# Mutating a nanobody against a Trypanosoma RRM domain-containing protein

The target, an RRM domain-containing protein from Trypanosoma: MSNRVCIRCPNSVSDEQALLRICSSFGDITDFSLLNSTSGSTTECAFQVEYEEAEDAVAAAGNMNGMEFDGSHLRVFVMRTGK

The starting nanobody, numbered sequentially like the target: QVQLVESGGGLVQPGGSLRLSCAASGITISDAAMGWYRQAPGKQRELVARSFIRRGPSYADSVKGRFTISRDNDKSTVYLQMNSLKPEDTAVYYCNILKIDRSSGSYIDSWGQGTQVTVSS

A model of the two together, with the target as the first chain:
């Protein structure tokens, strides 16, 4: 069961710490990777978030998918095993 | 308008106790994540305790067993009970609220002004 979440951000993210706080509201985070936050992309993950518990990854994706952030809507989903 | 007001800080001797309060106005906290952070001079703000909607609370390793976060949803207040205080706990303590509004697709991420805790002999 995957405990990792992909966040795609259409716009460049200006406040990465706010996004991290939002992610952390669902549970303890073991890793927060900034992959493509400066370019704004609908096809690549801007961030990957790893939760201690897989249930929290599911909750984060369910609550954050479609959420408005920085003037656009996030695409958030649980990543599949095997990258 | 969301406002968070921390109180209960002060000067205390090592081994002492303090209870911090964070009163929220303009928002219901029952469906929000609440947290306590602290920042010592020259250091980054760090998470101390988090009260989640769906899970029991979590704590930084440095405070586990000594600090307890709790909330009173009817009073829109979150608390931090700090026992066995050490000089290393000296910091400004900040309350944070995070609430996602699924119906509008927006979120709230608000901070209080902070309350000073000083642990010194």
């Amino acid at each position: 069961m995957s405990n990792r979440v992909c966040i795609r951000c259409p716009n460049s993210v200006s406040d990465e710490q706010a996004l991290l706080r939002i992610c952390s509201s669902f549970g303890d985070i073991t890793d927060f990777s900034l992959l493509n936050s400066t370019s704004g992309s609908t096809t690549e993950c801007a961030f990957q978030v790893e939760y201690e518990e897989a249930e929290d990854a599911v909750a984060a994706a369910g609550n954050m998918n479609g959420m408005e952030f920085d003037g656009s809507h996030l695409r958030v989903f649980v990543m599949r095993t095997g990258k | 308008q969301v406002q968070l007001v921390e109180s209960g800080g002060g000067l205390v001797q090592p081994g002492g106790s303090l209870r911090l309060s964070c009163a929220a106005s303009g928002i219901t906290i029952s469906d929000a994540a609440m947290g306590w952070y602290r920042q010592a001079p020259g250091k980054q703000r760090e998470l101390v305790a988090r009260s989640f909607i769906r899970r029991g609370p979590s704590y930084a390793d440095s405070v586990k067993g000594r600090f307890t976060i709790s909330r009173d949803n009817d009073k829109s207040t979150v608390y931090l009970q700090m026992n066995s205080l050490k000089p290393e706990d000296t910091a400004v303590y900040y309350c944070n609220i995070l609430k996602i509004d699924r119906s509008s697709g927006s979120y709230i991420d608000s901070w209080g002004q902070g309350t000073q805790v000083t642990v010194s002999s």

All structures and binding outcomes here are computed, and none has been measured in an experiment.

## 1. Candidate S58Q

S58Q likely makes the nanobody a looser binder than the starting design. In the binder's CDR2, Ser58 hydrogen-bonds to Asp28 in a target loop. With glutamine there, the complex cannot be placed reliably, so its new contacts are unknown. A longer, neutral side chain may lose the serine's bond without offering anything in return.

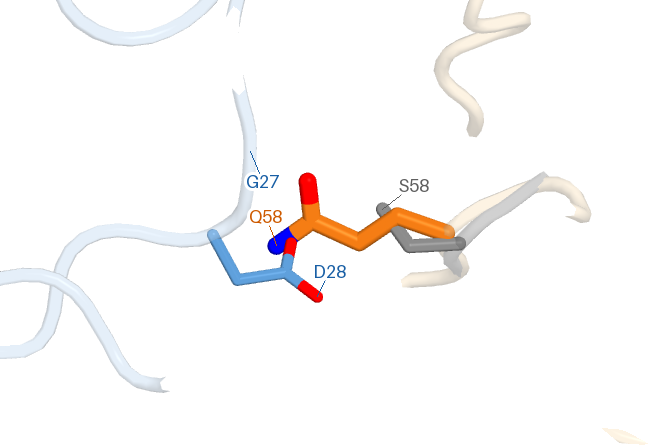
S58Q laid onto the earlier design's pose near target Gly27 and Asp28, with the old side chain gray, the new one orange and target residues blue. Only one of the repeated predictions is pictured each time, with dashes for its possible hydrogen bonds; only those that persist from model to model count as bonds in the text.

## 2. Candidate I100G

The I100G mutation decreases the binder's predicted affinity. Ile100, in CDR3, rests against target Phe26 and Met67, while the glycine variant has no dependable binding geometry. Removing the side chain probably leaves these hydrophobic residues uncovered and may also loosen the loop. The starting design remains the running best.

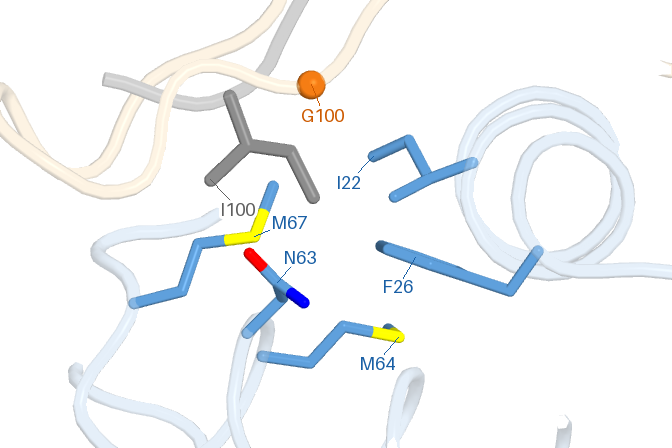
I100G beside target Ile22, Phe26, Asn63, Met64 and Met67.

## 3. Candidate G105Y

Under G105Y, the interface is predicted to become stronger. Binder Gly105, in CDR3, makes a backbone-to-backbone hydrogen bond with Glu68 on a target strand. Tyrosine keeps that bond and adds packing against target Gly66, and binder Arg102 gains a hydrogen bond to the backbone of target Gly62. A glycine on the target leaves its backbone exposed, which plausibly suits a flat aromatic ring. G105Y is carried forward.

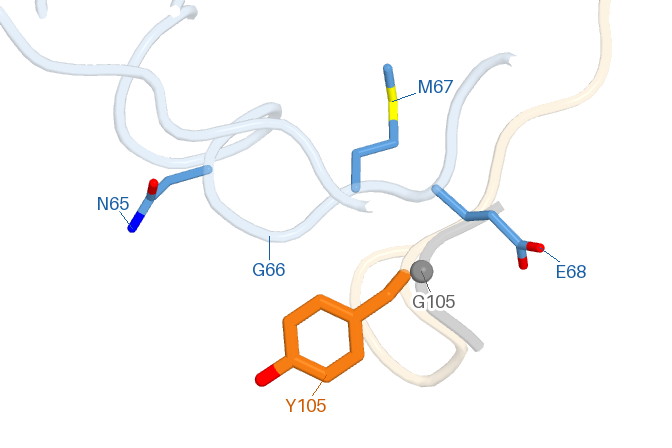
G105Y beside target Asn65, Gly66, Met67 and Glu68.

## 4. Candidate S58K

The predicted change in binding for S58K is an increase. The hydrogen bond from binder Ser58 to target Asp28 gives way to only a glancing lysine contact. Elsewhere, binder Arg50 gains a hydrogen bond to the backbone of target Arg21, and binder Phe52 trades contact with target Gly27 for Ser24.

Lysine and glutamine are both longer than serine, but only lysine is positive. Attraction to the acidic Asp28, which needs no close contact, could explain their different outcomes. S58K joins the running best.

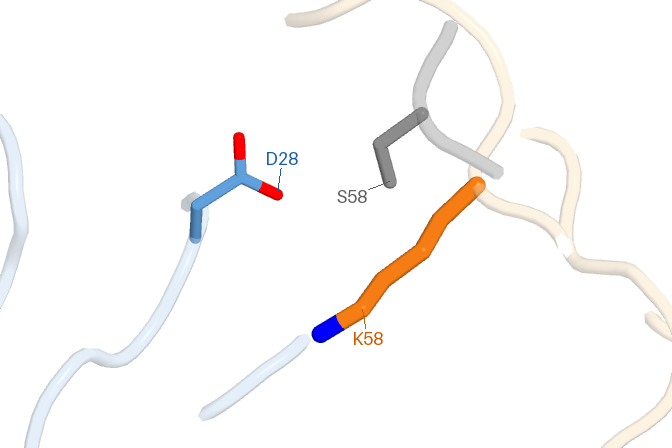
S58K beside target Asp28.

## 5. Candidate G56P

With G56P, the modelled complex seems more loosely bound. Neither glycine nor proline at this CDR2 position holds a steady contact with the target. However, binder Arg50 loses its bond to the backbone of target Arg21, and binder Phe52 shifts from target Ser24 back to Gly27. Proline restricts the backbone, so its effect may pass through these neighbors and depend on what they are. Gly56 stays.

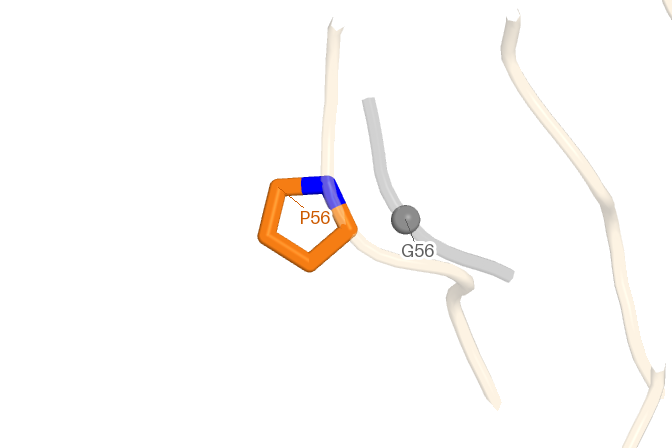
G56P, with no target residue close enough to be drawn.

## 6. Candidate R54T

R54T likely makes the nanobody a far looser binder than the running best. Arg54, in CDR2, lies against target Phe26, hydrogen-bonds to its backbone and forms a salt bridge with target Asp56. The threonine variant yields no trustworthy pose. Short and uncharged, threonine probably cannot replace a side chain that supplies reach, hydrogen bonding and charge at once.

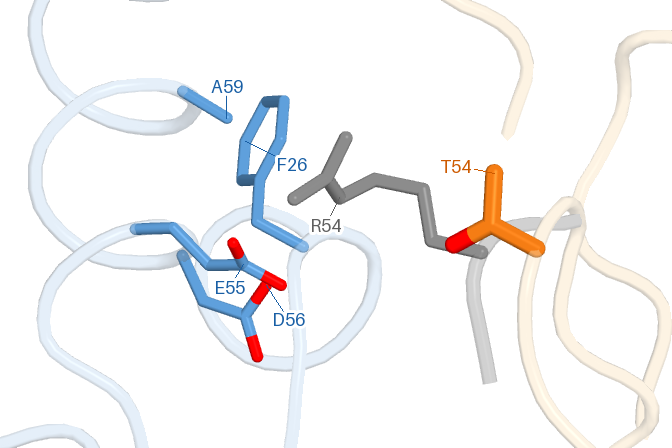
R54T laid onto the earlier design's pose near target Phe26, Glu55, Asp56 and Ala59.

## 7. Candidate F52L

Within the binder, F52L increases the computed affinity for the target. Phe52, in CDR2, contacts target Ser24 and Ser25 near the end of a helix, whereas leucine contacts Ser25 and the loop residue Gly27. Binder Arg50 loses its bond to the backbone of target Arg21, so the contacts alone do not explain the gain. A side chain without a rigid ring may settle more easily against these small residues. F52L is kept.

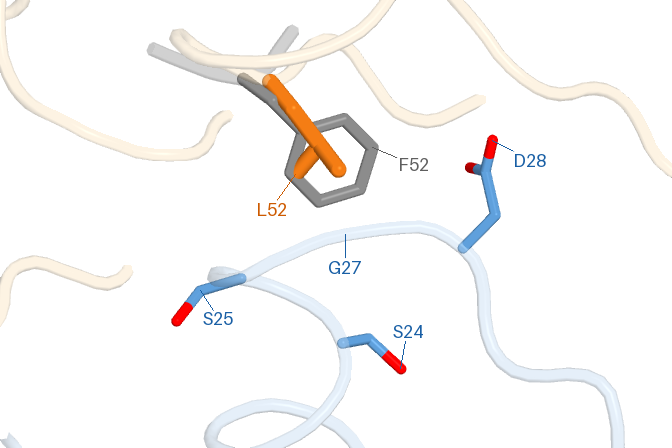
F52L beside target Ser24, Ser25, Gly27 and Asp28.

## 8. Candidate M34L

Under M34L, the interface is expected to become neither stronger nor weaker. This CDR1 position has no lasting target contact with either residue, and the swap preserves its hydrophobic character. Binder Arg54 stops packing against target Phe26, at no apparent cost. The running best retains Met34.

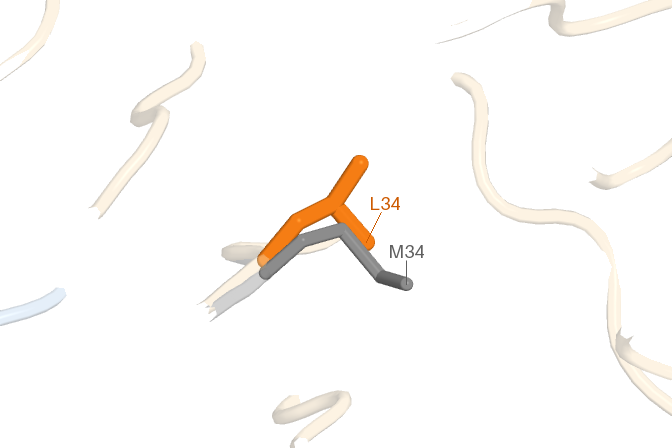
M34L, with no target residue near enough to show.

## 9. Candidate L52R

For L52R, the prediction is essentially no change in binding. Binder Leu52's packing against target Ser25 and Gly27 is replaced by a salt bridge from arginine to target Asp28, and binder Arg50 regains its bond to the backbone of target Arg21. Meanwhile, binder Ala33 loses contact with target Ser25, and binder Arg55 with target Glu53. The new polar bonds appear to offset the lost packing without exceeding it, and Leu52 stays.

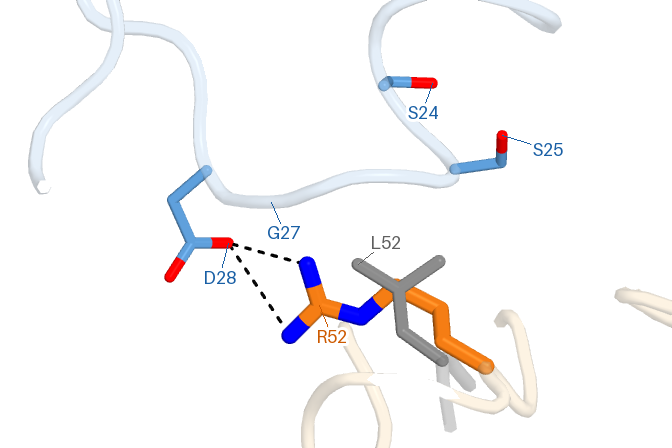
L52R beside target Ser24, Ser25, Gly27 and Asp28.

## 10. Candidate G56P

With G56P, now in a binder carrying Leu52, the modelled complex seems about as tightly bound as the running best. Position 56 again makes no steady target contact, and the only loss is binder Arg54's packing against target Phe26. The Arg50 backbone bond that proline disturbed earlier is already absent, which may explain the milder result. A mutation's effect can depend on its surroundings. The proline is not kept.

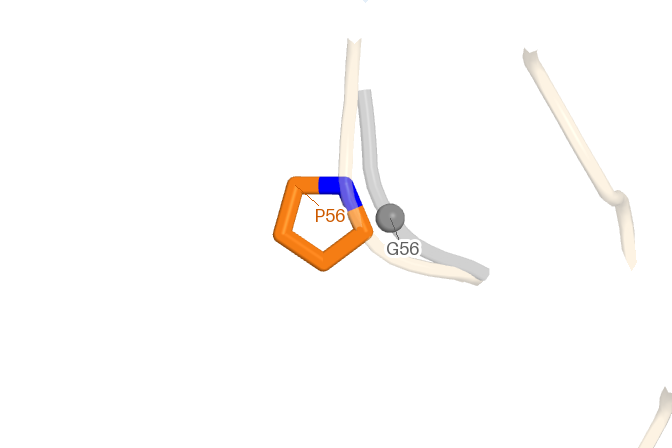
G56P, with no target residue within drawing range.

## 11. Candidate D101L

D101L likely makes the nanobody a tighter binder than the running best. Neither aspartate nor leucine at this CDR3 position touches the target consistently, but other contacts shift. Binder Arg50 packs against target Arg21 and bonds to its backbone, and binder Ile100 reaches target Asn63. Contacts are lost between binder Ala33 and target Ser25, and between binder Leu52 and target Gly27.

The benefit seems indirect, perhaps from reshaping CDR3 or removing a negative charge near an acidic target. D101L is carried forward.

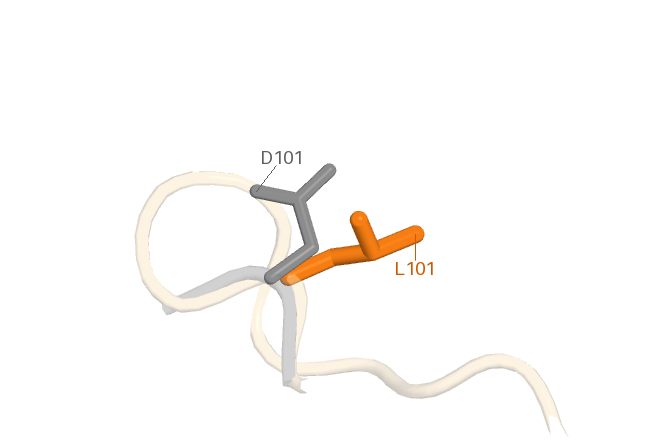
D101L, with no target residue close enough to appear.

## 12. Candidate R54Y

The R54Y mutation decreases the predicted affinity. In the running best, binder Arg54 packs against target Phe26, bonds to its backbone and forms salt bridges with both target Glu55 and Asp56. Tyrosine sustains none of these contacts, and the binder's framework residue Tyr37 also loses contact with target Arg21. Since both a small and a large neutral replacement fare worse, this acidic patch probably calls for arginine's charge as well as its length.

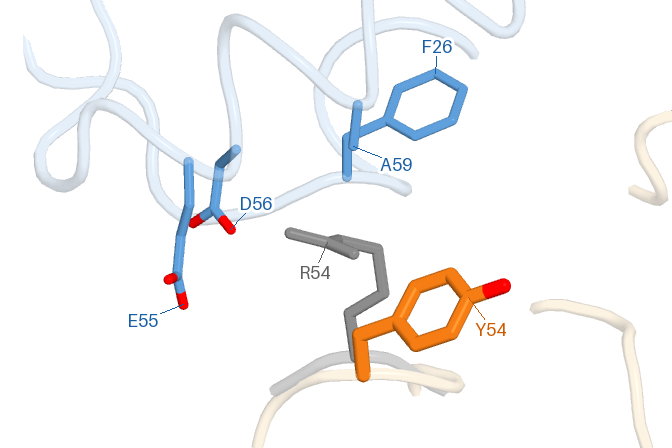
R54Y beside target Phe26, Glu55, Asp56 and Ala59.

## 13. Candidate I100Y

Under I100Y, the interface is predicted to become much weaker. Binder Ile100 nestles among target Phe26, Asn63 and Met67, and with tyrosine no convincing pose emerges. The larger ring and its polar hydroxyl may not fit that space. Taken with the glycine result, this suggests a site that needs filling but has limited room.

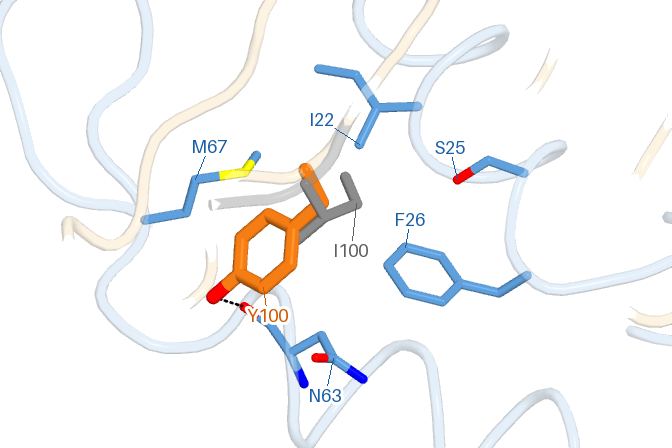
I100Y beside target Ile22, Ser25, Phe26, Asn63 and Met67.

## 14. Candidate R50Y

The computed change in binding for R50Y is a decrease. Arg50, in CDR2, lies along a target helix, packing against Arg21 and Ser25 and hydrogen-bonding to Ser24 and the backbone of Arg21. Tyrosine makes no persistent contact. Its stiff ring and single hydroxyl probably cannot match a flexible side chain with several hydrogen-bond donors.

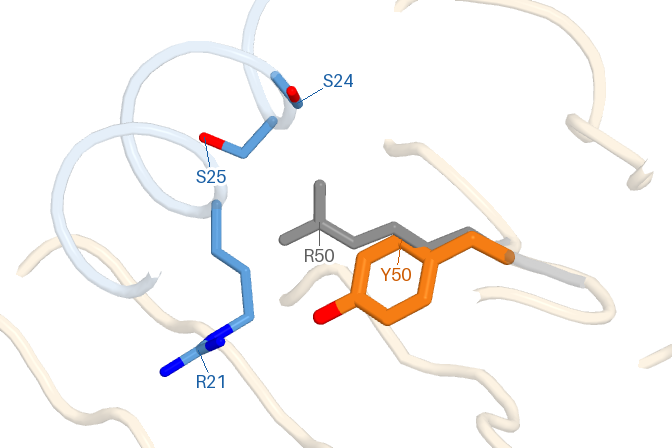
R50Y beside target Arg21, Ser24 and Ser25.

## 15. Candidate L98N

With L98N, the modelled complex seems more loosely bound. Leu98, in CDR3, packs against target Arg21 and Ile22, while asparagine keeps only the Arg21 contact. Binder Arg54 gains packing against target Asp56, but binder Asp109 now sits close to the like-charged target Asp15. A polar amide is a poor partner for isoleucine, and the repulsion may add to the cost.

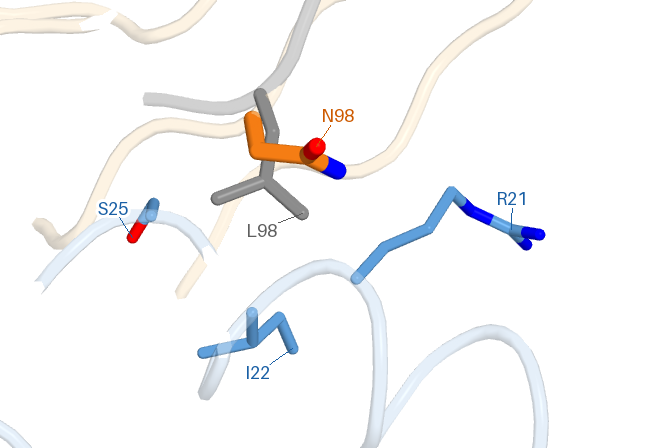
L98N beside target Arg21, Ile22 and Ser25.

## 16. Candidate N96V

N96V likely makes the nanobody a far looser binder than the running best. Asn96, at the base of CDR3, only brushes target Arg21, and valine has no stable target contact. Yet binder Tyr37 and Arg50 both lose their packing against that arginine, and Arg50 loses its bond to the Arg21 backbone. Asn96 may help organize the residues around it, so a light contact need not mean a dispensable residue.

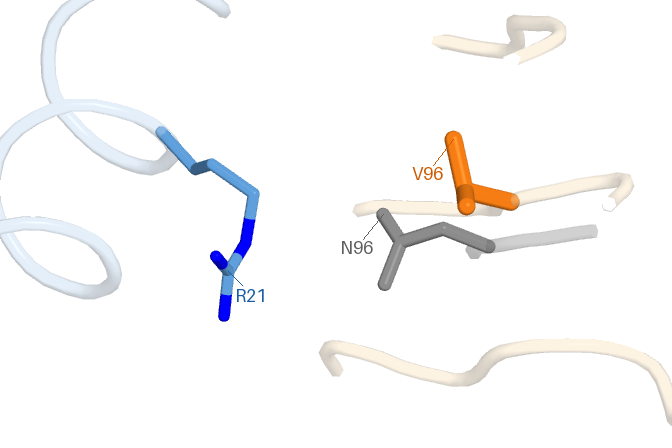
N96V beside target Arg21.

## The resulting design

The best design overall carries F52L/S58K/D101L/G105Y. It is predicted to bind far better than the starting nanobody, and its modelled interface is confident.

Its sequence: QVQLVESGGGLVQPGGSLRLSCAASGITISDAAMGWYRQAPGKQRELVARSLIRRGPKYADSVKGRFTISRDNDKSTVYLQMNSLKPEDTAVYYCNILKILRSSYSYIDSWGQGTQVTVSS

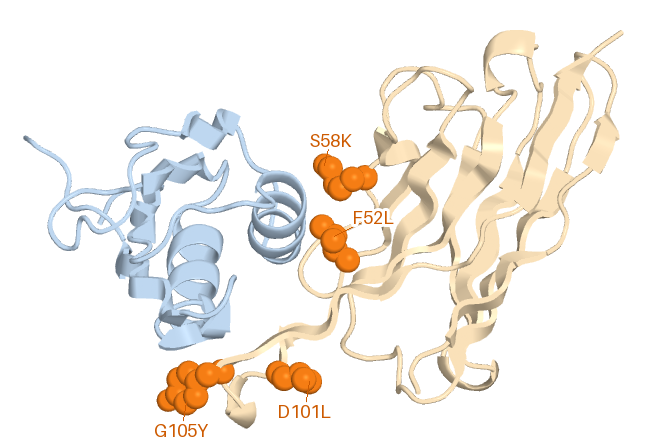
The whole final complex, with the target pale blue, the binder pale orange and the side chains that differ from the start shown as orange spheres.

## What this target wants from a binder

The predictions favor positive side chains in CDR2 facing the target's acidic residues. Binder Arg54 and Arg55 pair with target Glu55 and Asp56, and binder Lys58 forms a salt bridge with target Asp28 in the final model. At binder position 52, beside target Ser25, leucine is preferred to phenylalanine, and arginine does about as well as leucine.

They also favor a close fit around target Arg21. Binder Tyr37, Leu98 and Trp111 pack against it, binder Asp109 pairs with its charge, and binder Arg50 bonds to its backbone and to target Ser24. Asn96 seems to support this cluster.

In CDR3, the favored side chains are aliphatic at position 98, against target Ile22, and at position 100, against target Phe26 and Met67. Binder Tyr107 covers target Ile22, Met67 and Phe69, while binder Tyr105 rests on target Gly66 and keeps the backbone bond to Glu68. Leucine is favored over aspartate at binder position 101, apparently indirectly. Binder positions 37, 55, 107, 109 and 111 are never mutated here, so their roles rest on modelled contacts alone.

The predictions argue against neutral replacements for binder Arg50 or Arg54, glutamine at 58, valine at 96, a polar residue at 98, and either emptying or overfilling position 100. Proline at 56 offers no predicted gain in either setting.